Mutating a minibinder against a bacterial sigma subunit

A tryptophan in a loop near the target's C-terminus was the most distinctive residue of this site, a broad aromatic ring lying against two binder helices. The target was the RNA polymerase sigma subunit of Pelagerythrobacter aerophilus, possibly just one domain of it, and the binder was a 93-residue, three-helix miniprotein. Nothing here was measured: the structures were predicted, and every effect came from comparing how the modelled interfaces scored.

The target sequence: MMPEGMSREEGIERVKRALRRMPYRQREVYLAVRIDDADYRDIAKRLGITTKQVEREFAAAIRQVGRALRERHPEPWWRWPRWIGDHIRG

The starting binder: SIDEKVERFEEFYEQIQENGNGENIDLLAEAYVRFKRWKHELIRELKEILRDDDGDDDDAAKIAARRAFIRALDEAMEMLAELFLLYYAPDAQ

Co-folded model of the target and the binder:
């Protein structure tokens, strides 16, 4: 669902820029989680770091992507739906 | 426990709504990291329940609750991914 005022192509380019600029380990963690759907424990073992470090690197990567997407677009372009709460409660 | 995770999920969801999504990138990042971790924990719990399943009716309820929560986490993460395009992959072709 693309917000009004930013095309999908523009969003993709902003994400690509963020990925190119982030530190190597941070990018490796991001890709392992997002592309390989890897468990944090497996990533930690592979990289020789702790799971807490993997989580920190992943959070930092998401922040870099989020900053890139919000550059010159300060308004939120989506809203959190309420139906998720009802879905869990049954 | 799953009930504890559900309560924390709902609290975190409310925090996201109160902050308007747009200005609190740190909150959004923490949400995604935590939801992904919880999903993998629930998957491990499901595997344990299915391995030890002896046909107990309580096991069926535990399985259903965990599958529902995993579905909710996946849906929440998909919405967060649309905001950040987190499912973007570098061109492999």
């Amino acid at each position: 669902m693309m917000p009004e005022g930013m095309s999908r192509e523009e969003g993709i380019e902003r994400v690509k820029r963020a990925l190119r600029r982030m530190p190597y380990r941070q990018r490796e963690v991001y890709l392992a989680v997002r592309i390989d759907d890897a468990d944090y424990r497996d990533i930690a073992k592979r990289l020789g770091i702790t799971t807490k470090q993997v989580e920190r690197e992943f959070a930092a990567a998401i922040r870099q992507v989020g900053r890139a997407l919000r550059e010159r677009h300060p308004e939120p372009w989506w809203r959190w739906p309420r139906w998720i709460g009802d879905h869990i409660r049954g | 426990s799953i009930d504890e995770k559900v309560e924390r999920f709902e609290e975190f969801y409310e925090q996201i709504q109160e902050n308007g999504n747009g200005e609190n990138i740190d909150l959004l990042a923490e949400a995604y990291v935590r939801f992904k971790r919880w999903k993998h924990e629930l998957i491990r719990e499901l595997k344990e329940i299915l391995r030890d399943d002896d046909g107990d009716d309580d096991d069926a309820a535990k399985i259903a609750a965990r599958r529902a929560f995993i579905r909710a986490l996946d849906e929440a993460m998909e919405m967060l991914a649309e905001l950040f395009l987190l499912y973007y992959a570098p061109d492999a072709q």

Binder helices 1 and 3 met that tryptophan, target Trp80, along with target Ile88. Helix 2 ran from the target's nonpolar Phe58 and Ile62 to its polar stretch around Asp37, Asp39 and Tyr40. The binder's tail lay against target Val15, Leu19 and Ile35. At each step a script mutated the incumbent, meaning the best binder so far, and the variant was compared with it.

The first step, p.Tyr32Arg, scored far below the starting design. Binder Tyr32 in helix 2 had packed against target Arg34, Phe58 and Ile62 and hydrogen-bonded to the arginine. The variant could not be placed reliably, but a positive charge probably suited neither the nonpolar patch nor the neighbouring arginine.

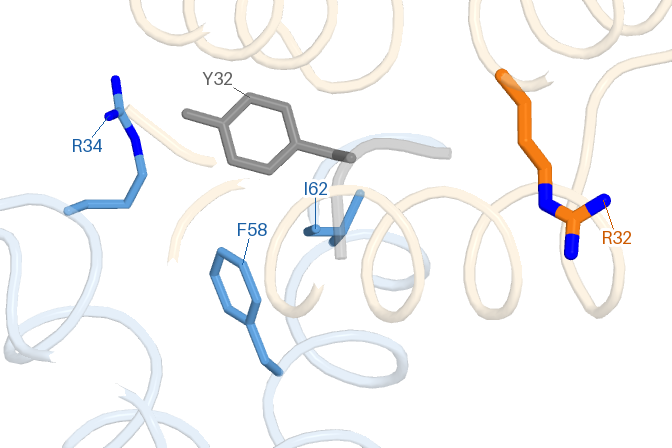
The p.Tyr32Arg site, overlaid on the earlier pose, with the old side chain gray, the new one orange, and target Arg34, Phe58 and Ile62 blue. Dashes in these pictures mark polar contacts in a single prediction; some don't hold up in repeat predictions, and the text doesn't count them.

With p.Phe69Ile, in helix 3, predicted affinity was lower. Both side chains packed on target Ile88, while elsewhere binder Ala72 gained target His87 and binder Leu86 lost target Tyr30. The smaller, branched isoleucine may have covered Ile88 less well than the ring.

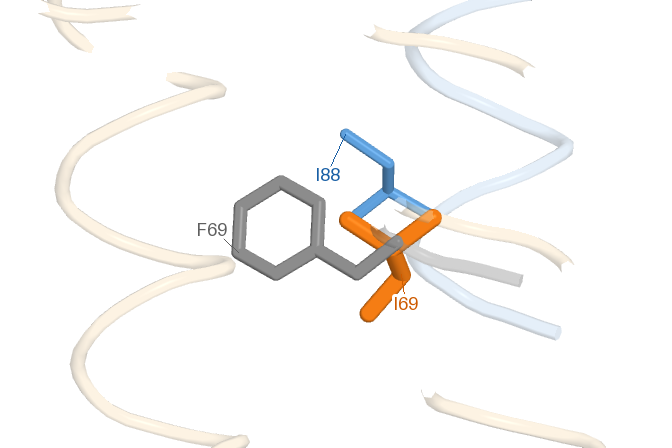
The p.Phe69Ile mutation beside target Ile88.

Next, p.Asn21Asp + p.Arg37Asn made the modelled interaction much weaker and left its geometry uncertain. Binder Asn21, in a loop, had only grazed the target, whereas Arg37 in helix 2 had lain on target Tyr40 and formed a salt bridge with target Glu55. Losing that long, charged side chain was the likelier cause, though it was not isolated.

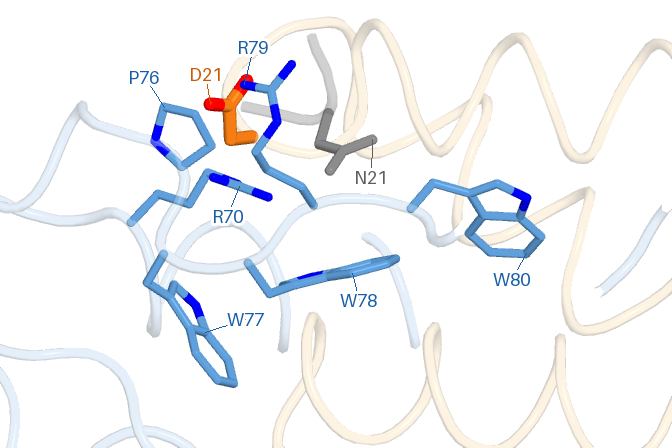
The p.Asn21Asp site, overlaid on the earlier pose, near target Arg70, Pro76 and Trp78.

The pair p.Glu10Asp + p.Arg37His was predicted to be very harmful, with no dependable pose. Binder Glu10 in helix 1 had paired with target Arg89, and aspartate kept the charge but shortened the reach. Histidine, short and mostly neutral, was unlikely to replace arginine opposite target Glu55. Either mutation could have been responsible.

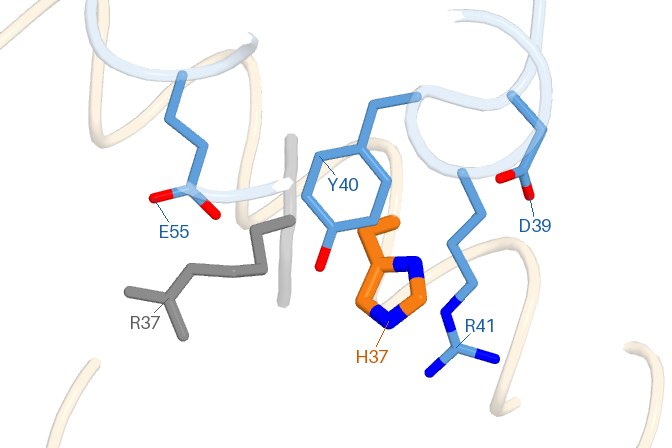
The p.Arg37His mutation with target Asp39, Tyr40, Arg41 and Glu55.

A large predicted loss followed p.Asp26Pro + p.Phe69Trp. Proline removed the acid that had paired with target Arg63 and may have distorted helix 2, while tryptophan added bulk where phenylalanine had met target Ile88. Without a trustworthy pose, these remained guesses.

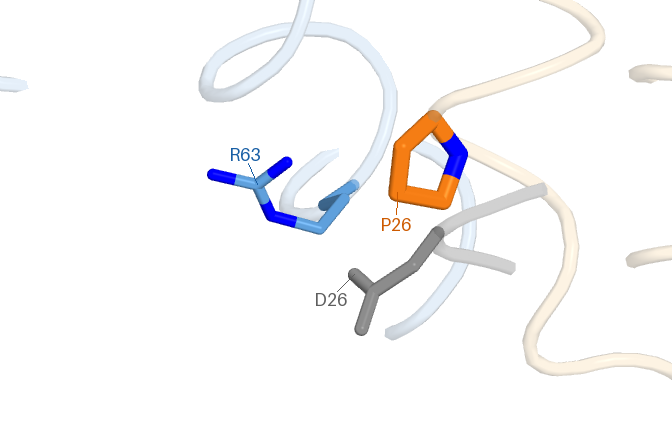
The p.Asp26Pro mutation opposite target Arg63.

The variant p.Leu28Lys + p.Glu82Asp scored far below the incumbent and did not dock convincingly. Binder Leu28 in helix 2 had brushed target Arg70, so lysine may have brought like charges together. Binder Glu82 in helix 3 had packed on target Met1 and hydrogen-bonded to its backbone, perhaps beyond an aspartate's reach.

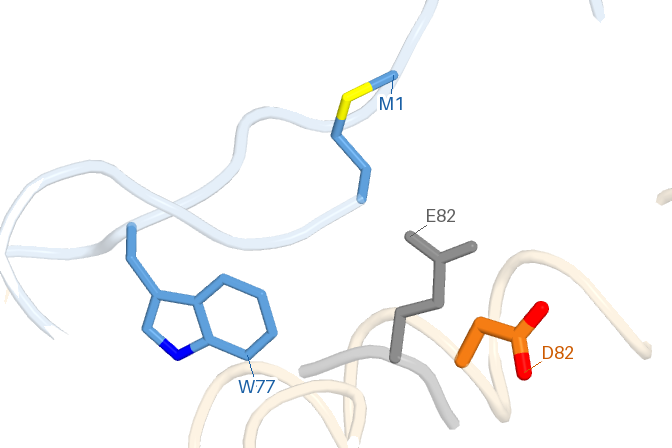
The p.Glu82Asp site, overlaid on the earlier pose, with target Met1 and Trp77.

In the tail, p.Leu85Ile was predicted to be harmless, though no improvement, and the incumbent stayed. Leucine had packed on target Gly11, Val15 and Leu69; isoleucine only skimmed target Ile12, Val15 and Leu69. Close packing here apparently was not essential.

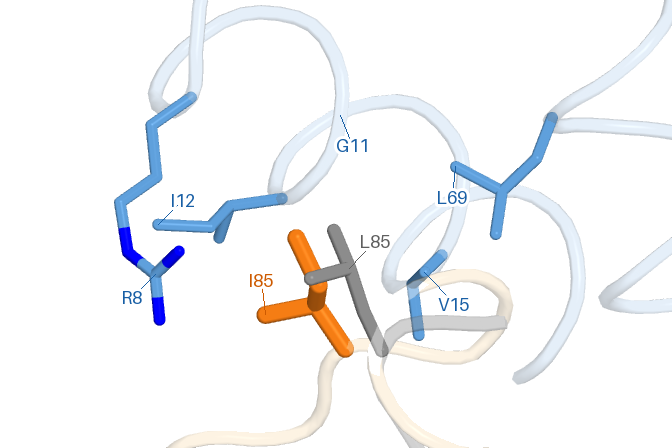
The p.Leu85Ile mutation among target Gly11, Ile12, Val15 and Leu69.

Predicted affinity was far lower for p.Arg44Gln + p.Met79His + p.Phe84Tyr + p.Leu86Glu, and the pose was unresolved. Binder Arg44 had formed a salt bridge with target Asp39. Met79 had packed on target Pro81, Phe84 on target Ile62, Val65 and Gly66, and Leu86 on target Tyr30 and Arg34. Removing a charge pair while making nonpolar contacts more polar offered several possible causes.

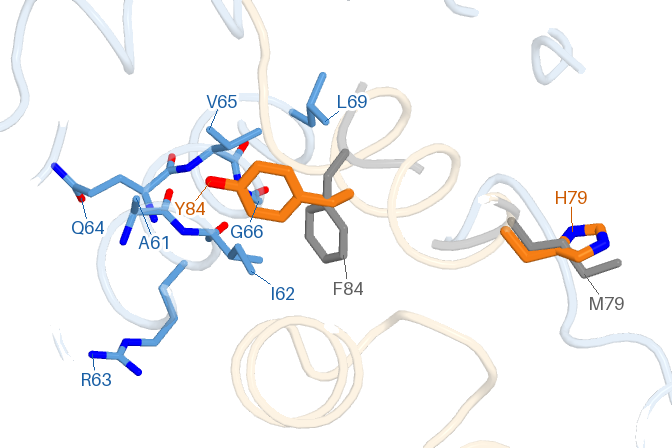
The p.Met79His and p.Phe84Tyr mutations, overlaid on the earlier pose, with target Ile62, Val65 and Gly66 among the residues drawn.

With p.His40Asn + p.Ala89Phe the modelled interaction got stronger, and this variant became the incumbent. Binder Asn40 in helix 2 packed on target Asp39 as histidine had. In the tail, Ala89 had reached only target Ile35, whereas phenylalanine spread over target Val15, Leu19, Tyr30 and Leu31. Burying a ring on that hydrophobic surface was a plausible explanation, but neither mutation was tested alone.

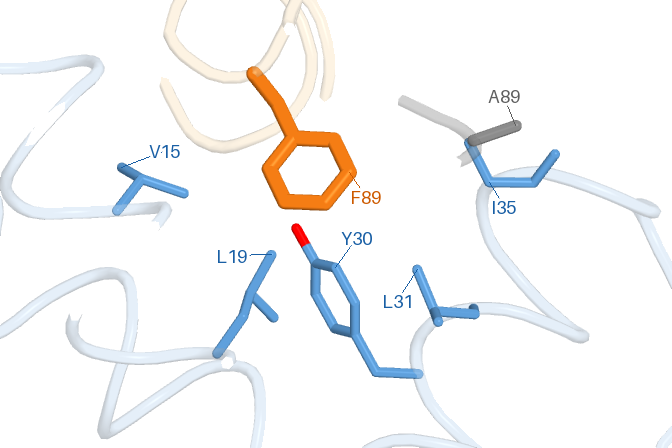
The p.Ala89Phe mutation against target Val15, Leu19, Tyr30, Leu31 and Ile35, with the old binder overlaid on the new pose.

The combination p.Gly20Leu + p.Ala29Ile + p.Tyr32Phe + p.Leu86Glu scored far below the new incumbent. The pose shifted, with binder Leu20 reaching target Trp78 and Ile29 extending from target Ile62 to Ala59 and Arg63. However, Phe32 kept only target Phe58, giving up Arg34 and Ile62, and Glu86 lost the leucine's contact with target Arg34 despite its complementary charge. Those losses may have outweighed the added packing.

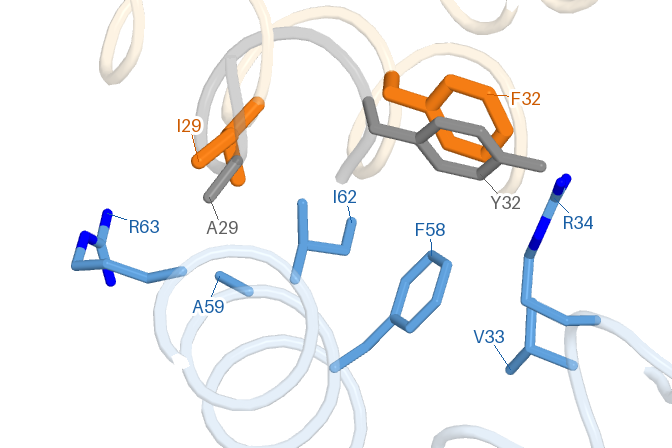
The p.Tyr32Phe and p.Ala29Ile mutations with target Arg34, Phe58, Ala59, Ile62 and Arg63.

On its own, p.Gly22Asn brought a predicted gain and was carried forward. Glycine, in the loop between helices 1 and 2, had hardly touched target His73; asparagine packed against target Arg70. A small polar side chain probably suited that charged edge. The tail also gained contacts, binder Tyr88 with target Ile35 and binder Phe89 with target Ile12 and Lys16, so some benefit may have been indirect.

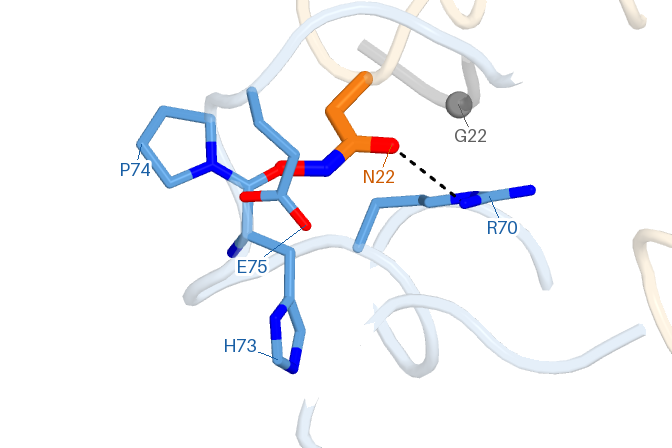
The p.Gly22Asn mutation near target Arg70 and His73.

The modelled interaction got much weaker with p.Lys36Tyr. Binder Lys36 in helix 2 had packed on target Val33 and Tyr40, hydrogen-bonded to the backbone of target Asp37 and Ala38, and formed a salt bridge with Asp37. Tyrosine gave up the charge and, in this background, perhaps could not be accommodated; no reliable pose emerged to check.

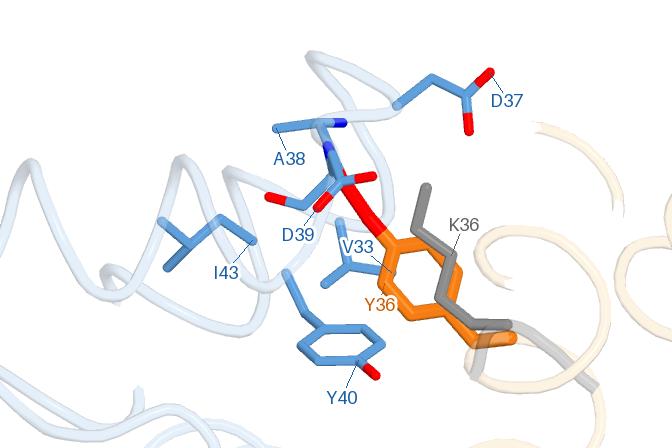
The p.Lys36Tyr mutation with target Val33, Asp37, Ala38 and Tyr40.

Back in the loop, p.Asn22Leu lowered predicted affinity. Leucine kept target Arg70 and added target Leu69, but binder Asp91 lost a salt bridge with target Lys16 and binder Asn40 lost its hydrogen bond to the backbone of target Tyr40. Extra nonpolar contact here apparently did not compensate for polar contacts lost elsewhere.

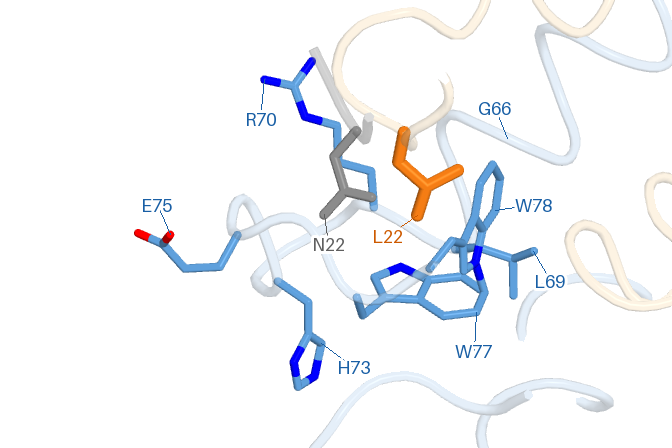
The p.Asn22Leu mutation beside target Leu69 and Arg70.

The set p.Glu23Arg + p.Ala65Arg + p.Glu82Gly + p.Leu85Ala was predicted to be very harmful and gave no credible pose. Of these binder residues only Leu85 had been well engaged, with target Met2, Gly11, Ile12, Val15 and Leu69. Added positive charge near an arginine-rich target, or a glycine loosening helix 3, could have mattered as much as trimming the leucine.

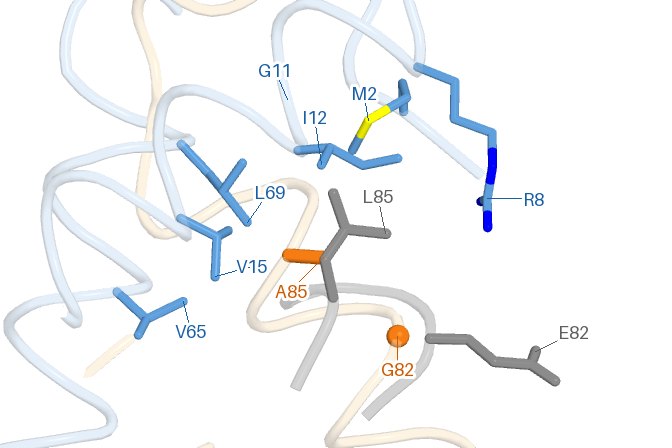
The p.Leu85Ala and p.Glu82Gly mutations, overlaid on the earlier pose, with target Met2, Ile12, Val15 and Leu69.

A predicted loss came with p.Asn19Asp + p.Asp59Gly, in helices 1 and 3. Neither position held a steady target contact before or after, so local contacts did not explain it. Elsewhere, binder Asn40 lost its hydrogen bond to target Tyr40's backbone, and binder Leu85 left target Ile12.

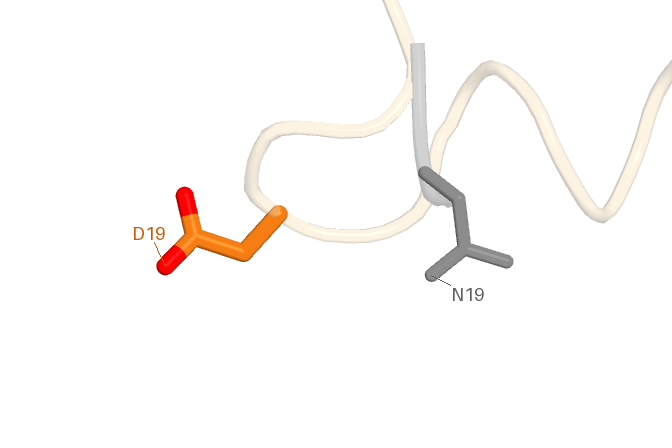
The p.Asn19Asp site, with the old binder overlaid on the new pose and no target residue near enough to draw.

The variant p.Glu23Val + p.Ala29Val + p.Lys36Tyr + p.Leu85Gly scored above the incumbent and replaced it. Binder Val23 made no steady contact, Val29 extended from target Ile62 to Ala59 and Arg63, and Gly85 surrendered most of the leucine's packing. Tyr36 packed on target Val33, Ala38 and Tyr40, kept the backbone hydrogen bonds, and exchanged the salt bridge to target Asp37 for a hydrogen bond. The pose shifted, bringing binder Phe12 onto target Trp80. Since p.Lys36Tyr alone had been a large predicted loss, the other mutations presumably allowed a seating that accepted the ring. None could be credited individually.

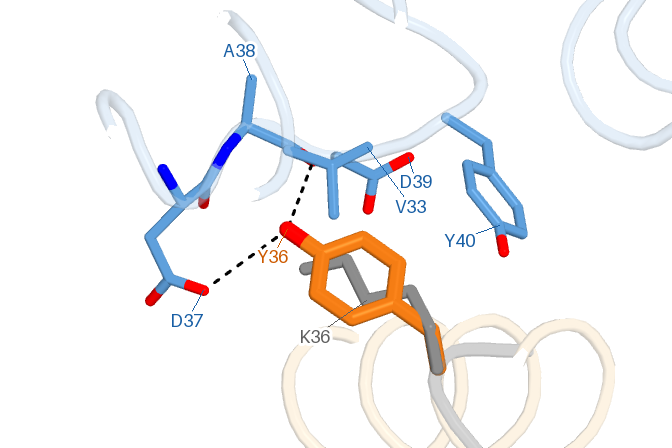
The p.Lys36Tyr mutation among target Val33, Asp37, Ala38, Asp39 and Tyr40.

Predicted affinity fell steeply with p.Val33Tyr + p.Leu86Tyr, and the binder's placement became uncertain. Binder Val33 in helix 2 had fitted against target Glu55, Phe58 and Ala59, its backbone hydrogen-bonded to target Tyr40, while Leu86 sat among target Tyr30, Arg34 and Val65. One or both spaces were probably too tight for tyrosine.

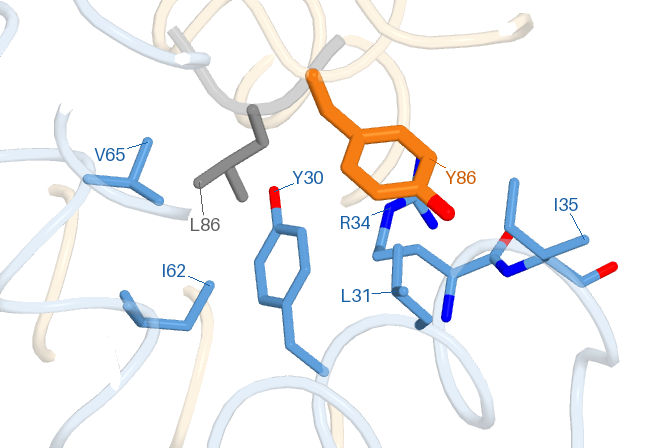
The p.Leu86Tyr mutation with target Tyr30, Arg34 and Val65.

In helix 2, p.Ile43Arg + p.Leu50Arg scored about level with the incumbent and was not kept. Neither original residue had engaged the target. Binder Arg43 now formed a salt bridge with target Asp37, while Arg50 stayed clear. That charge pair, possibly too exposed to contribute much, came with new packing elsewhere on target Trp77 and Trp83, yet there was no net predicted benefit.

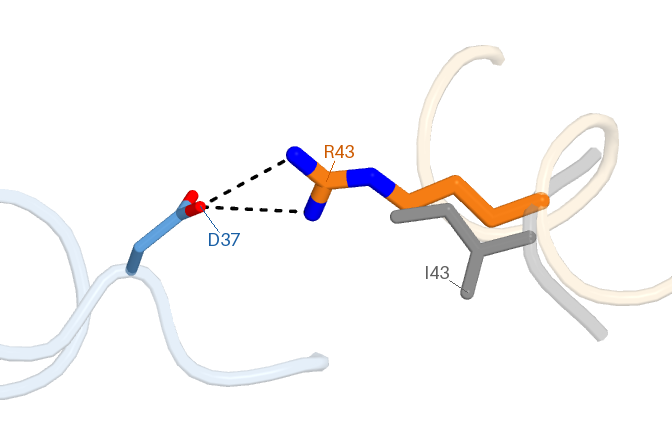
The p.Ile43Arg mutation opposite target Asp37.

The tail mutation p.Pro90Ser left the modelled interaction essentially unchanged and was not adopted. Proline had made no steady contact and serine merely brushed target Arg34, consistent with a peripheral position.

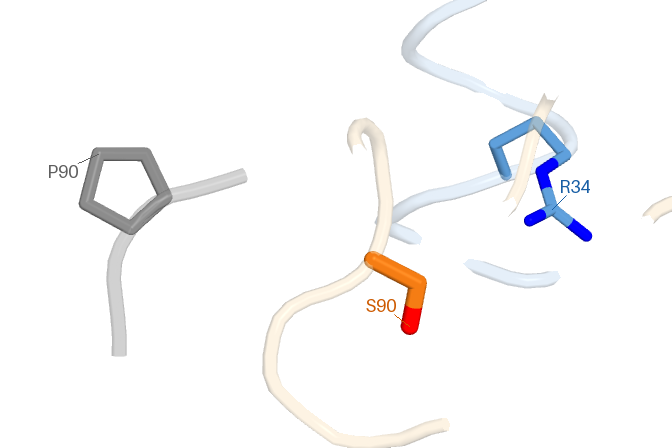
The p.Pro90Ser mutation near target Arg34, with the old binder overlaid on the new pose.

The best design overall therefore carried p.Gly22Asn + p.Glu23Val + p.Ala29Val + p.Lys36Tyr + p.His40Asn + p.Leu85Gly + p.Ala89Phe. It scored far above the start, with a confidently predicted interface.

Its sequence: SIDEKVERFEEFYEQIQENGNNVNIDLLVEAYVRFYRWKNELIRELKEILRDDDGDDDDAAKIAARRAFIRALDEAMEMLAELFGLYYFPDAQ

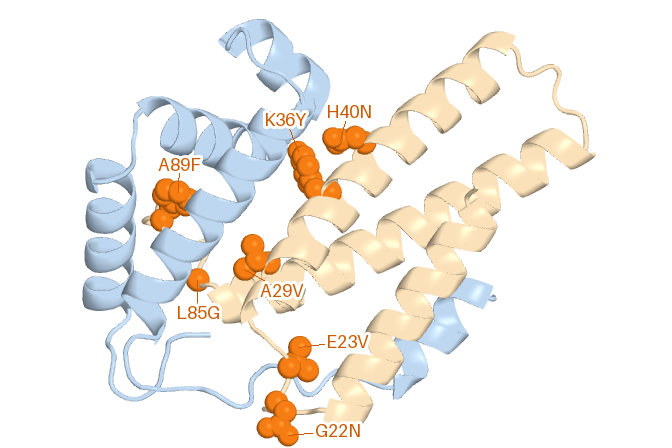
The final complex, with the target pale blue, the binder pale orange and the side chains that differ from the start as orange spheres.

Taken together, the predictions favored nonpolar cover for the target's hydrophobic patches. Binder Phe12, Tyr13, Ile16, Ala76, Met79 and Leu80 surrounded target Trp80, and Val6, Phe9 and Phe69 covered target Ile88, with phenylalanine preferred to isoleucine at 69. Around target Phe58 and Ile62, the best design used compact valines at binder positions 29 and 33, tyrosine at 32 and phenylalanine at 84. In the tail, it used leucine at 86 and an aromatic ring at 89, against target Leu19 and Ile35, while 85 could be small in the right company.

At the polar edges, the predictions favored keeping binder Asp26 opposite target Arg63, Arg37 opposite target Glu55 and Arg44 opposite target Asp39, although these were only ever changed alongside other residues. Asparagine was preferred to glycine or leucine at binder position 22, and tyrosine at 36 was favored only with accompanying mutations. They argued against arginine at 32 and, less directly, against glutamate at 86, bulky rings at 33 and 86, and shortening the side chains that made salt bridges.